Researcher: The target is Immunity protein 53 from Bacillales.

Target sequence: MRKYVKLEVPEVNIHPLRITEGWKVNYNNFFEIDPRNLEPDDDCWFMFTESLLQLYHEKSSITLDLGWNLDISPDGNYLVWIIKNMDWENPIHEFTSDNYKKVIEYIEFHLKQITFTW

Starting minibinder sequence: GLKEEALELIEEIKEEVESKGFDETDTAIVILDPISEKIDEEEDEELIEEIIDFLIRIVPIRFNDPELVSFLLEKLKKFLEKN

The predicted pose of the binder on its target:
């Protein structure tokens, strides 16, 4: 690497998730960025942290949590936890993938299942 | 020099963010640490200022808490105005 630091402002938007009824958004920093399209030195990696998305379904007391394991690292993965009653030690479901589209599919499936079950 | 002042600024921000107890404190620390590393690696003052300017640009994108955003931007912009 030469002495020049290449710093670019990310041109990113929040991914438009199909959030079903009954879910509250605690926070949403889940951007429309496919990590498989990023070079290891891409500044967009700054958008990949352990706290990306957290949704809460009040009727069931279920939380859906999405993060990128290994903050700011191309070697990380998305991690989705679905937990009940704030019991983070015993998640109901756990899903790990570096595949942006599979993560969306997994999240949206569970949002719908929980909305129509509870 | 500018480098030492920038590194001290980042440390001051980290300490204040932790003290104030923002909800996004952990995310702020995670982002600020690599910024400190980038600053520490640079000798060119223009590049150090570019790193601070980059941080100013990503703060409103990456953080949701308007109080935290205002705090970070005020500190970072004041640093660049002074230099």
């Amino acid at each position: 690497m030469r002495k020049y630091v290449k710093l670019e402002v990310p041109e990113v938007n929040i991914h438009p998730l199909r959030i079903t009824e009954g879910w509250k958004v605690n926070y949403n920093n889940f951007f429309e960025i496919d990590p498989r399209n990023l070079e290891p030195d891409d500044d967009c990696w700054f958008m990949f942290t352990e706290s990306l998305l957290q949704l809460y379904h009040e009727k069931s007391s279920i939380t859906l949590d999405l993060g990128w394991n290994l903050d700011i690292s191309p070697d990380g993965n998305y991690l989705v936890w679905i937990i009940k009653n704030m019991d983070w030690e015993n998640p109901i479901h756990e899903f790990t993938s570096d595949n942006y589209k599979k993560v969306i599919e997994y999240i949206e499936f569970h949002l719908k299942q929980i909305t129509f079950t509870w | 020099g500018l480098k030492e002042e920038a590194l001290e600024l980042i440390e001051e921000i980290k300490e204040e963010v932790e003290s104030k107890g923002f909800d996004e404190t952990d995310t702020a620390i995670v982002i600020l640490d690599p910024i400190s590393e980038k600053i520490d690696e640079e000798e060119d003052e223009e590049l150090i200022e570019e790193i601070i300017d980059f941080l100013i640009r990503i703060v409103p994108i990456r953080f949701n808490d308007p109080e935290l955003v205002s705090f970070l931007l005020e500190k970072l912009k004041k640093f660049l105005e002074k230099n």

Modeller: All structures and binding outcomes here are computed predictions, not measurements.

Researcher: Evaluate V30R in the binder: better, worse, or equivalent?

Modeller: A worse binder, by prediction. V30, on the binder's second helix, rests against D71 and I72 in a target loop. With arginine, no reliable bound structure emerges. A long, charged side chain may fit poorly beside I72, even with an aspartate nearby. The starting design remains the template, the best design so far, on which the next mutant is built.

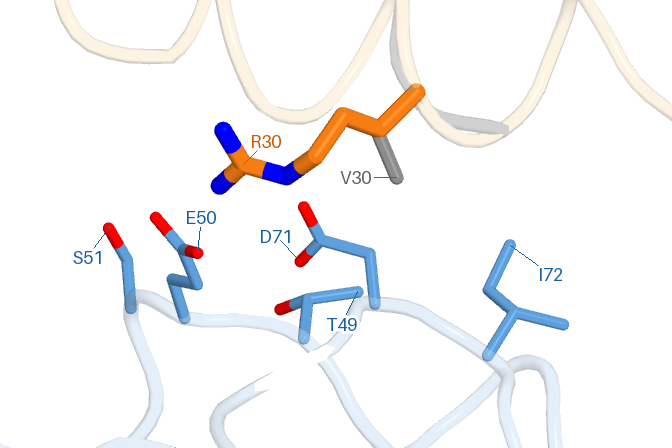
V30R laid onto the earlier design's pose, with the old side chain gray, the new one orange, and target residues, including D71 and I72, blue. These views use one predicted model apiece and draw its polar contacts as dashes; some don't hold up in repeat predictions, and the text doesn't count them.

Researcher: Is binding lost with V30A?

Modeller: No, it's predicted to be preserved, though the binder's placement becomes uncertain. I can't say whether alanine keeps valine's contacts with target D71 and I72. The position seems to tolerate a smaller side chain better than a large, charged one. The template keeps valine.

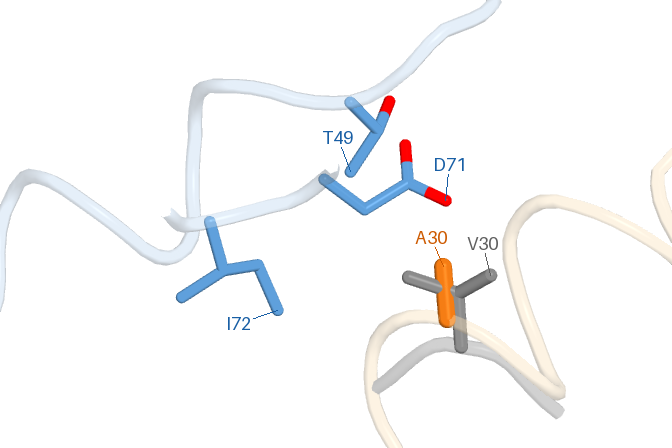
V30A with target T49, D71 and I72.

Researcher: Does I58L compromise recognition of the target?

Modeller: No, predicted recognition improves. At this position on the binder's third helix, both isoleucine and leucine lie against the target's helical F46 and M47. Nearby, binder R62 gains a hydrogen bond to the backbone of target F46, while losing one to the S51 backbone and its packing against T49. Leucine branches farther from the backbone, which may fit this hydrophobic patch better. I58L joins the template.

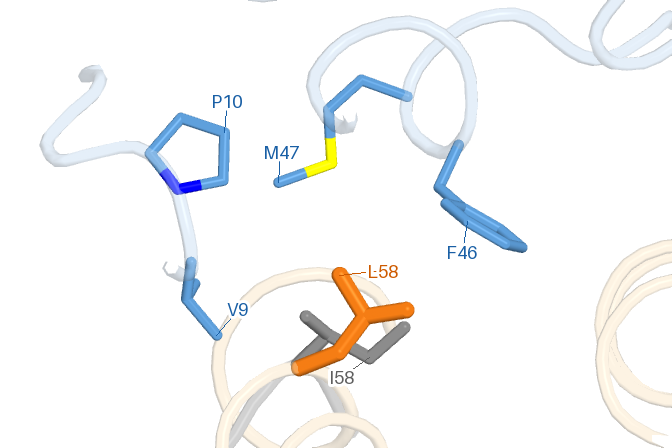
I58L with target V9, P10, F46 and M47.

Researcher: On that template, is binding better after V30R, or not?

Modeller: Not. It's again predicted to be worse. Valine's contacts with target D71 and I72 give way to a complex that can't be modelled with confidence, so I58L apparently doesn't help accommodate this arginine. V30 stays.

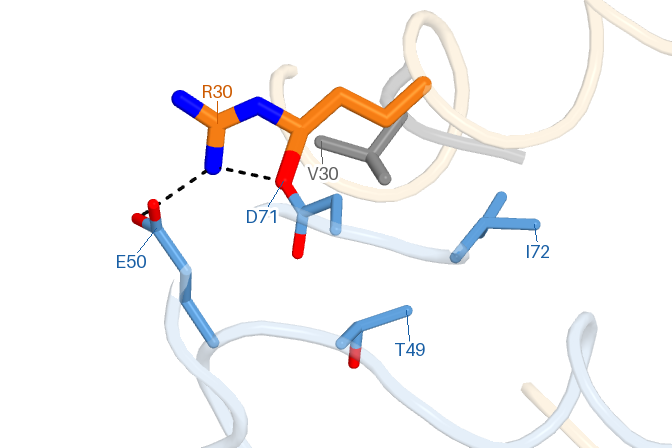
V30R with target T49, E50, D71 and I72.

Researcher: Does the K38E mutant weaken or strengthen association with the target?

Modeller: It's expected to do neither. K38, on the binder's second helix, leans on target F46, whereas glutamate makes no lasting contact. Both the lost contact and the reversed charge are tolerated, suggesting that the lysine contributes little. The template is unchanged.

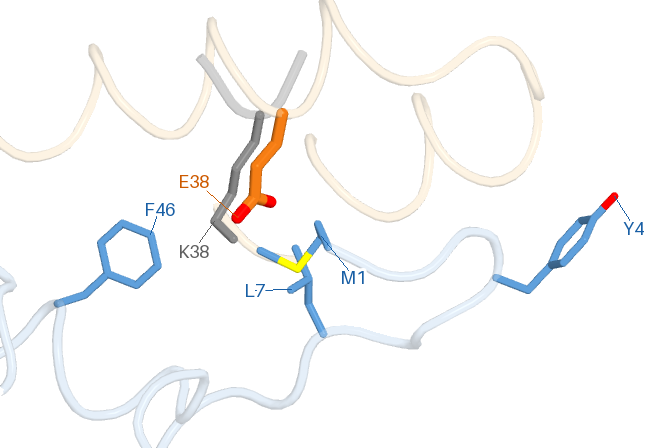
K38E with target M1, Y4, L7 and F46.

Researcher: How does I51Q rate: better binder, worse binder, or equivalent?

Modeller: Equivalent, as computed. I51, on the binder's third helix, sits against target L7, which the polar glutamine only grazes. Binder E50 picks up a contact with target K6, and binder K38 loses its contact with target F46. These shifts may offset one another, or each may matter little. I51 is retained.

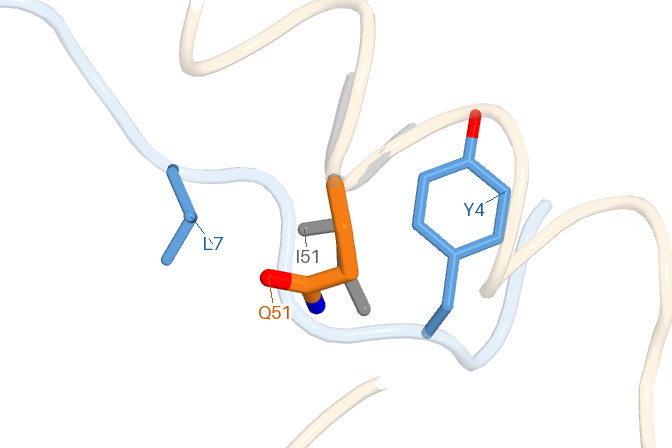
I51Q with target Y4 and L7.

Researcher: Is binding lost with F54Y?

Modeller: Yes, predicted binding declines. F54, on the binder's third helix, nestles among target L7, E8, V9, D43 and F46. Tyrosine adds only a hydroxyl, yet the mutant has no dependable binding arrangement. The site may lack room for that group, or a hydrogen-bond partner to repay its removal from water. The template keeps F54.

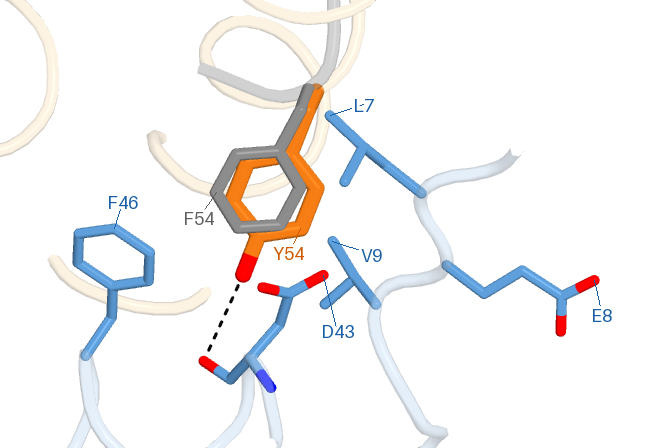
F54Y with target L7, E8, V9, D43 and F46.

Researcher: Does E42V compromise recognition?

Modeller: No, modelled recognition is essentially unaffected. E42 lies in a binder loop and only brushes target Y4, and valine finds no consistent partner. Binder I61 also loses its contact with target M47. Position 42 is probably too peripheral for a small hydrophobic group to bury anything useful. The mutation isn't carried forward.

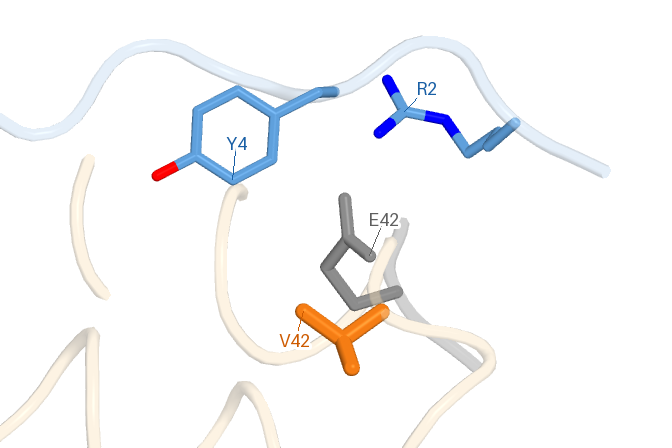
E42V with target R2 and Y4.

Researcher: Is binding better after F54K, or not?

Modeller: Not. The prediction is worse, and the bound geometry is unclear. Lysine might seem suited to the target's acidic E8 and D43, but the phenylalanine ring also meets L7, V9 and F46. A flexible, charged chain likely covers those nonpolar residues poorly. F54 stays.

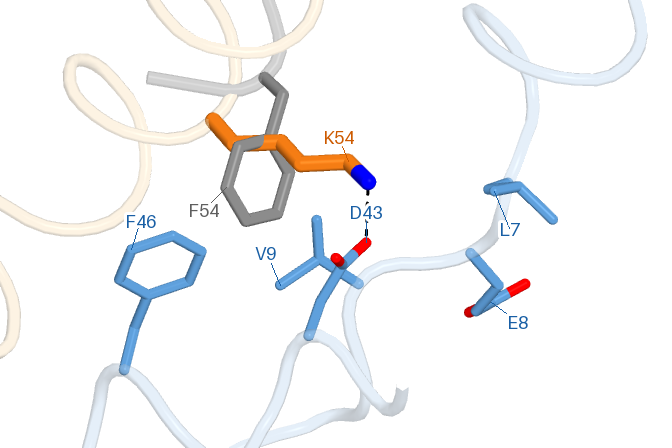
F54K with target L7, E8, V9, D43 and F46.

Researcher: Does F54R weaken or strengthen the association?

Modeller: It's predicted to weaken it. Arginine has a flat end group that can stack on aromatic rings, but there is no trustworthy structure showing it taking over phenylalanine's contacts. Together with tyrosine and lysine, this suggests that the target site between L7, V9 and F46 prefers a wholly nonpolar occupant. The template is unchanged.

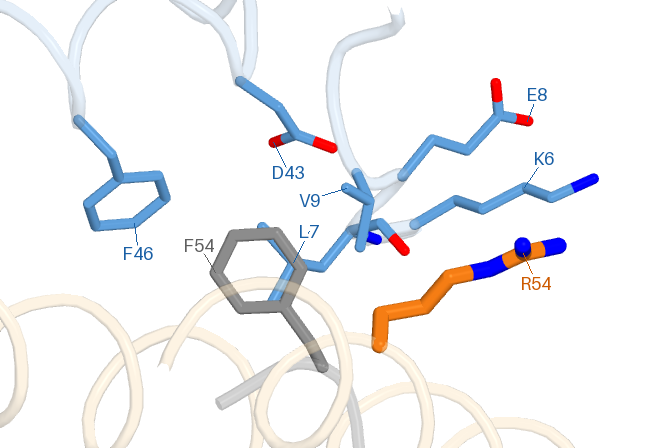
F54R with target K6, L7, E8, V9, D43 and F46.

Researcher: Evaluate L47W: better binder, worse binder, or equivalent?

Modeller: Equivalent in the predictions. L47, on the binder's third helix, touches target K3 and Y4, while tryptophan spreads along Y4, V5, K6 and L7. That broader contact brings no clear benefit, perhaps because the target's N-terminal stretch is exposed or mobile. Leucine is retained.

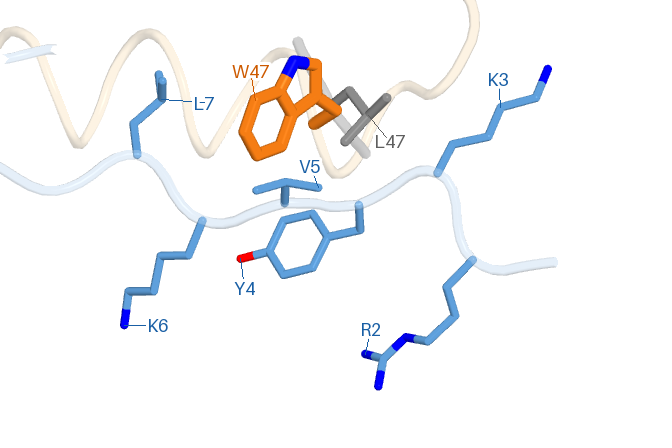
L47W with the target stretch from R2 to L7.

Researcher: Is binding lost with I51L?

Modeller: No, it's expected to hold. Leucine meets target L7 as isoleucine does. Binder L58 gains contact with target V9, while binder F54 and I61 lose target E8 and M47, respectively. Since glutamine is also tolerated, position 51 appears fairly permissive. The template keeps isoleucine.

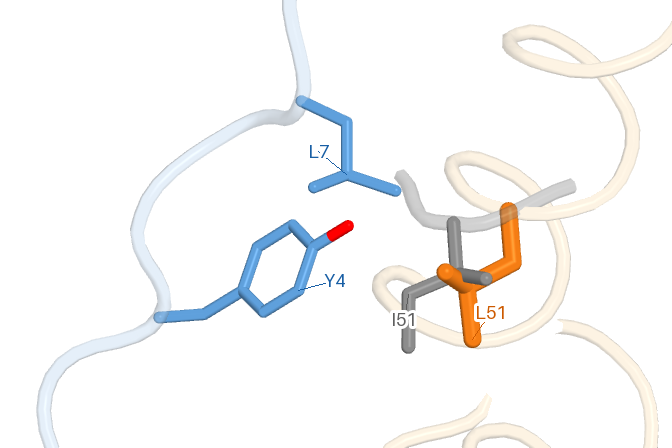
I51L with target Y4 and L7.

Researcher: Does R62V compromise recognition of the target?

Modeller: No, predicted recognition improves greatly. R62, on the binder's third helix, lies against target N29 and M47 and hydrogen-bonds to T49 and the F46 backbone. Valine keeps only the M47 contact. Meanwhile T27, on the binder's second helix, now packs against target T49 and D71 and hydrogen-bonds to D71.

A compact hydrophobic residue may suit the methionine and let the neighbouring helix settle onto the target. Arginine's hydrogen bonds may also fail to repay the cost of confining a long, charged chain. R62V enters the template alongside I58L.

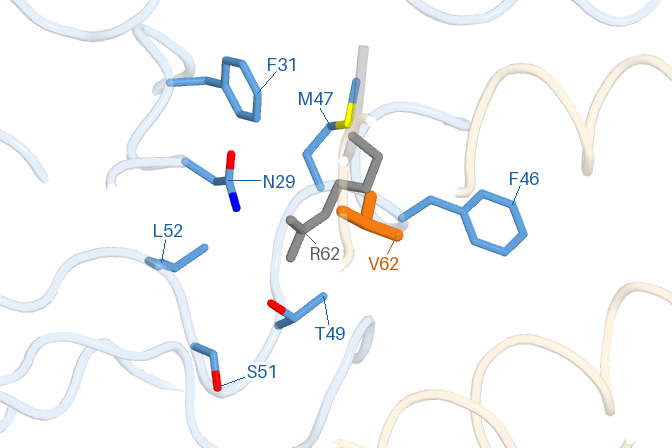
R62V with target residues including N29, F46, M47 and T49.

Researcher: Is binding better after E50H, or not?

Modeller: Better, yes, as modelled. E50, on the binder's third helix, touches and hydrogen-bonds to target Y4. Histidine instead rests on target V5 and hydrogen-bonds to the backbone of L7. Its ring offers both a packing surface and polar nitrogens, which may secure this loop next to where binder F54 sits. The template takes E50H.

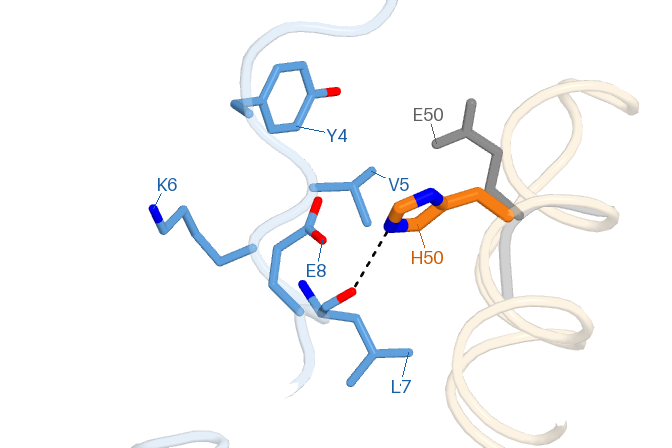
E50H with target Y4, V5, K6, L7 and E8.

Researcher: Does the V62Y mutant weaken or strengthen the association?

Modeller: It weakens the predicted association sharply. Valine fits against target M47, whereas with tyrosine the binder can't be placed reliably. Arginine and tyrosine are both larger and more polar than valine, and both fare much worse, so I infer that this spot favors something compact and nonpolar. V62 stays.

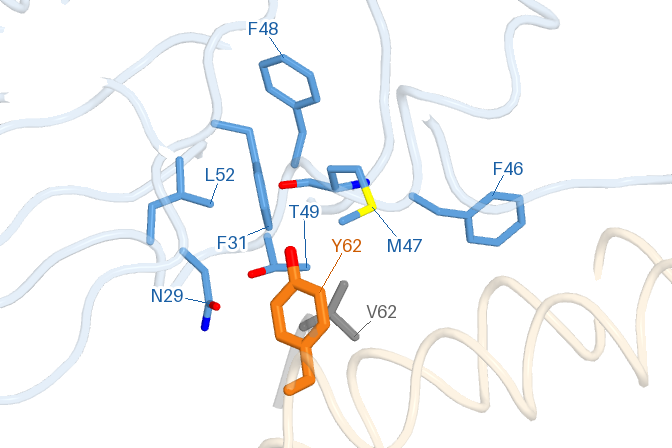
V62Y with target residues including N29, F31, M47 and T49.

Researcher: Is N64L a better binder, a worse one, or equivalent?

Modeller: Equivalent, by prediction. N64, in a binder loop, lies against Y27 on a target strand and hydrogen-bonds to target N29 and the S51 backbone. Leucine keeps only the Y27 contact. Hydrophobic packing may make up for the lost bonds, or those bonds may offer little over bonding to water. The template keeps N64.

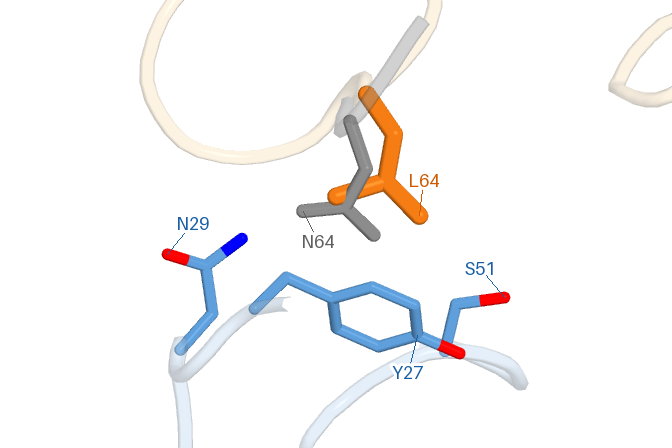
N64L with target Y27, N29 and S51.

Researcher: Which design is best overall?

Modeller: The one carrying E50H+I58L+R62V. It is predicted to bind far better than the starting design, with a confidently modelled interface.

Final sequence: GLKEEALELIEEIKEEVESKGFDETDTAIVILDPISEKIDEEEDEELIEHIIDFLIRLVPIVFNDPELVSFLLEKLKKFLEKN

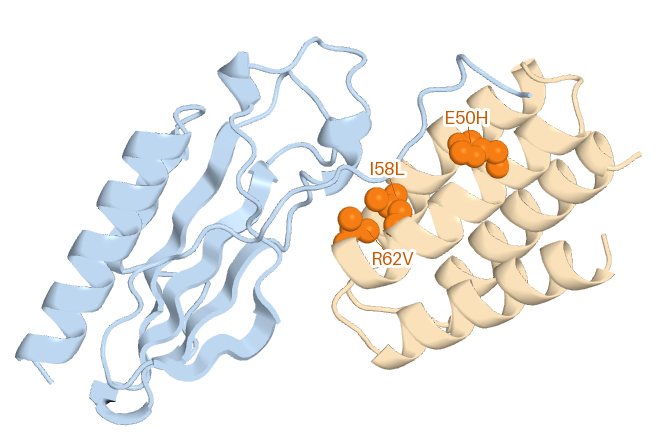
The whole final complex, with the target pale blue, the binder pale orange, and the side chains changed by E50H+I58L+R62V as orange spheres.

Researcher: What does this target want from a binder?

Modeller: The predictions favor a closely fitted hydrophobic core. On the binder's third helix, that means phenylalanine at 54 against target L7, V9 and F46, leucine at 58 against F46, and compact valine at 62 against M47. Binder I31, P34 and I35 also cover target F46, and binder I61 meets target F31 and M47, though no mutant tests those positions.

Around the core, they favor histidine at binder position 50, reaching target V5 and the L7 backbone. Binder T27 hydrogen-bonds to target E50 and D71 in the final model, but its own contribution isn't isolated. Binder positions 38, 42, 47, 51 and 64 accept the mutations tried with little predicted change.

The predictions argue against arginine at 30, tyrosine or a positive charge at 54, and bulky arginine or tyrosine at 62. Fit around the target's hydrophobic patch appears to matter more than how many contacts any one side chain makes.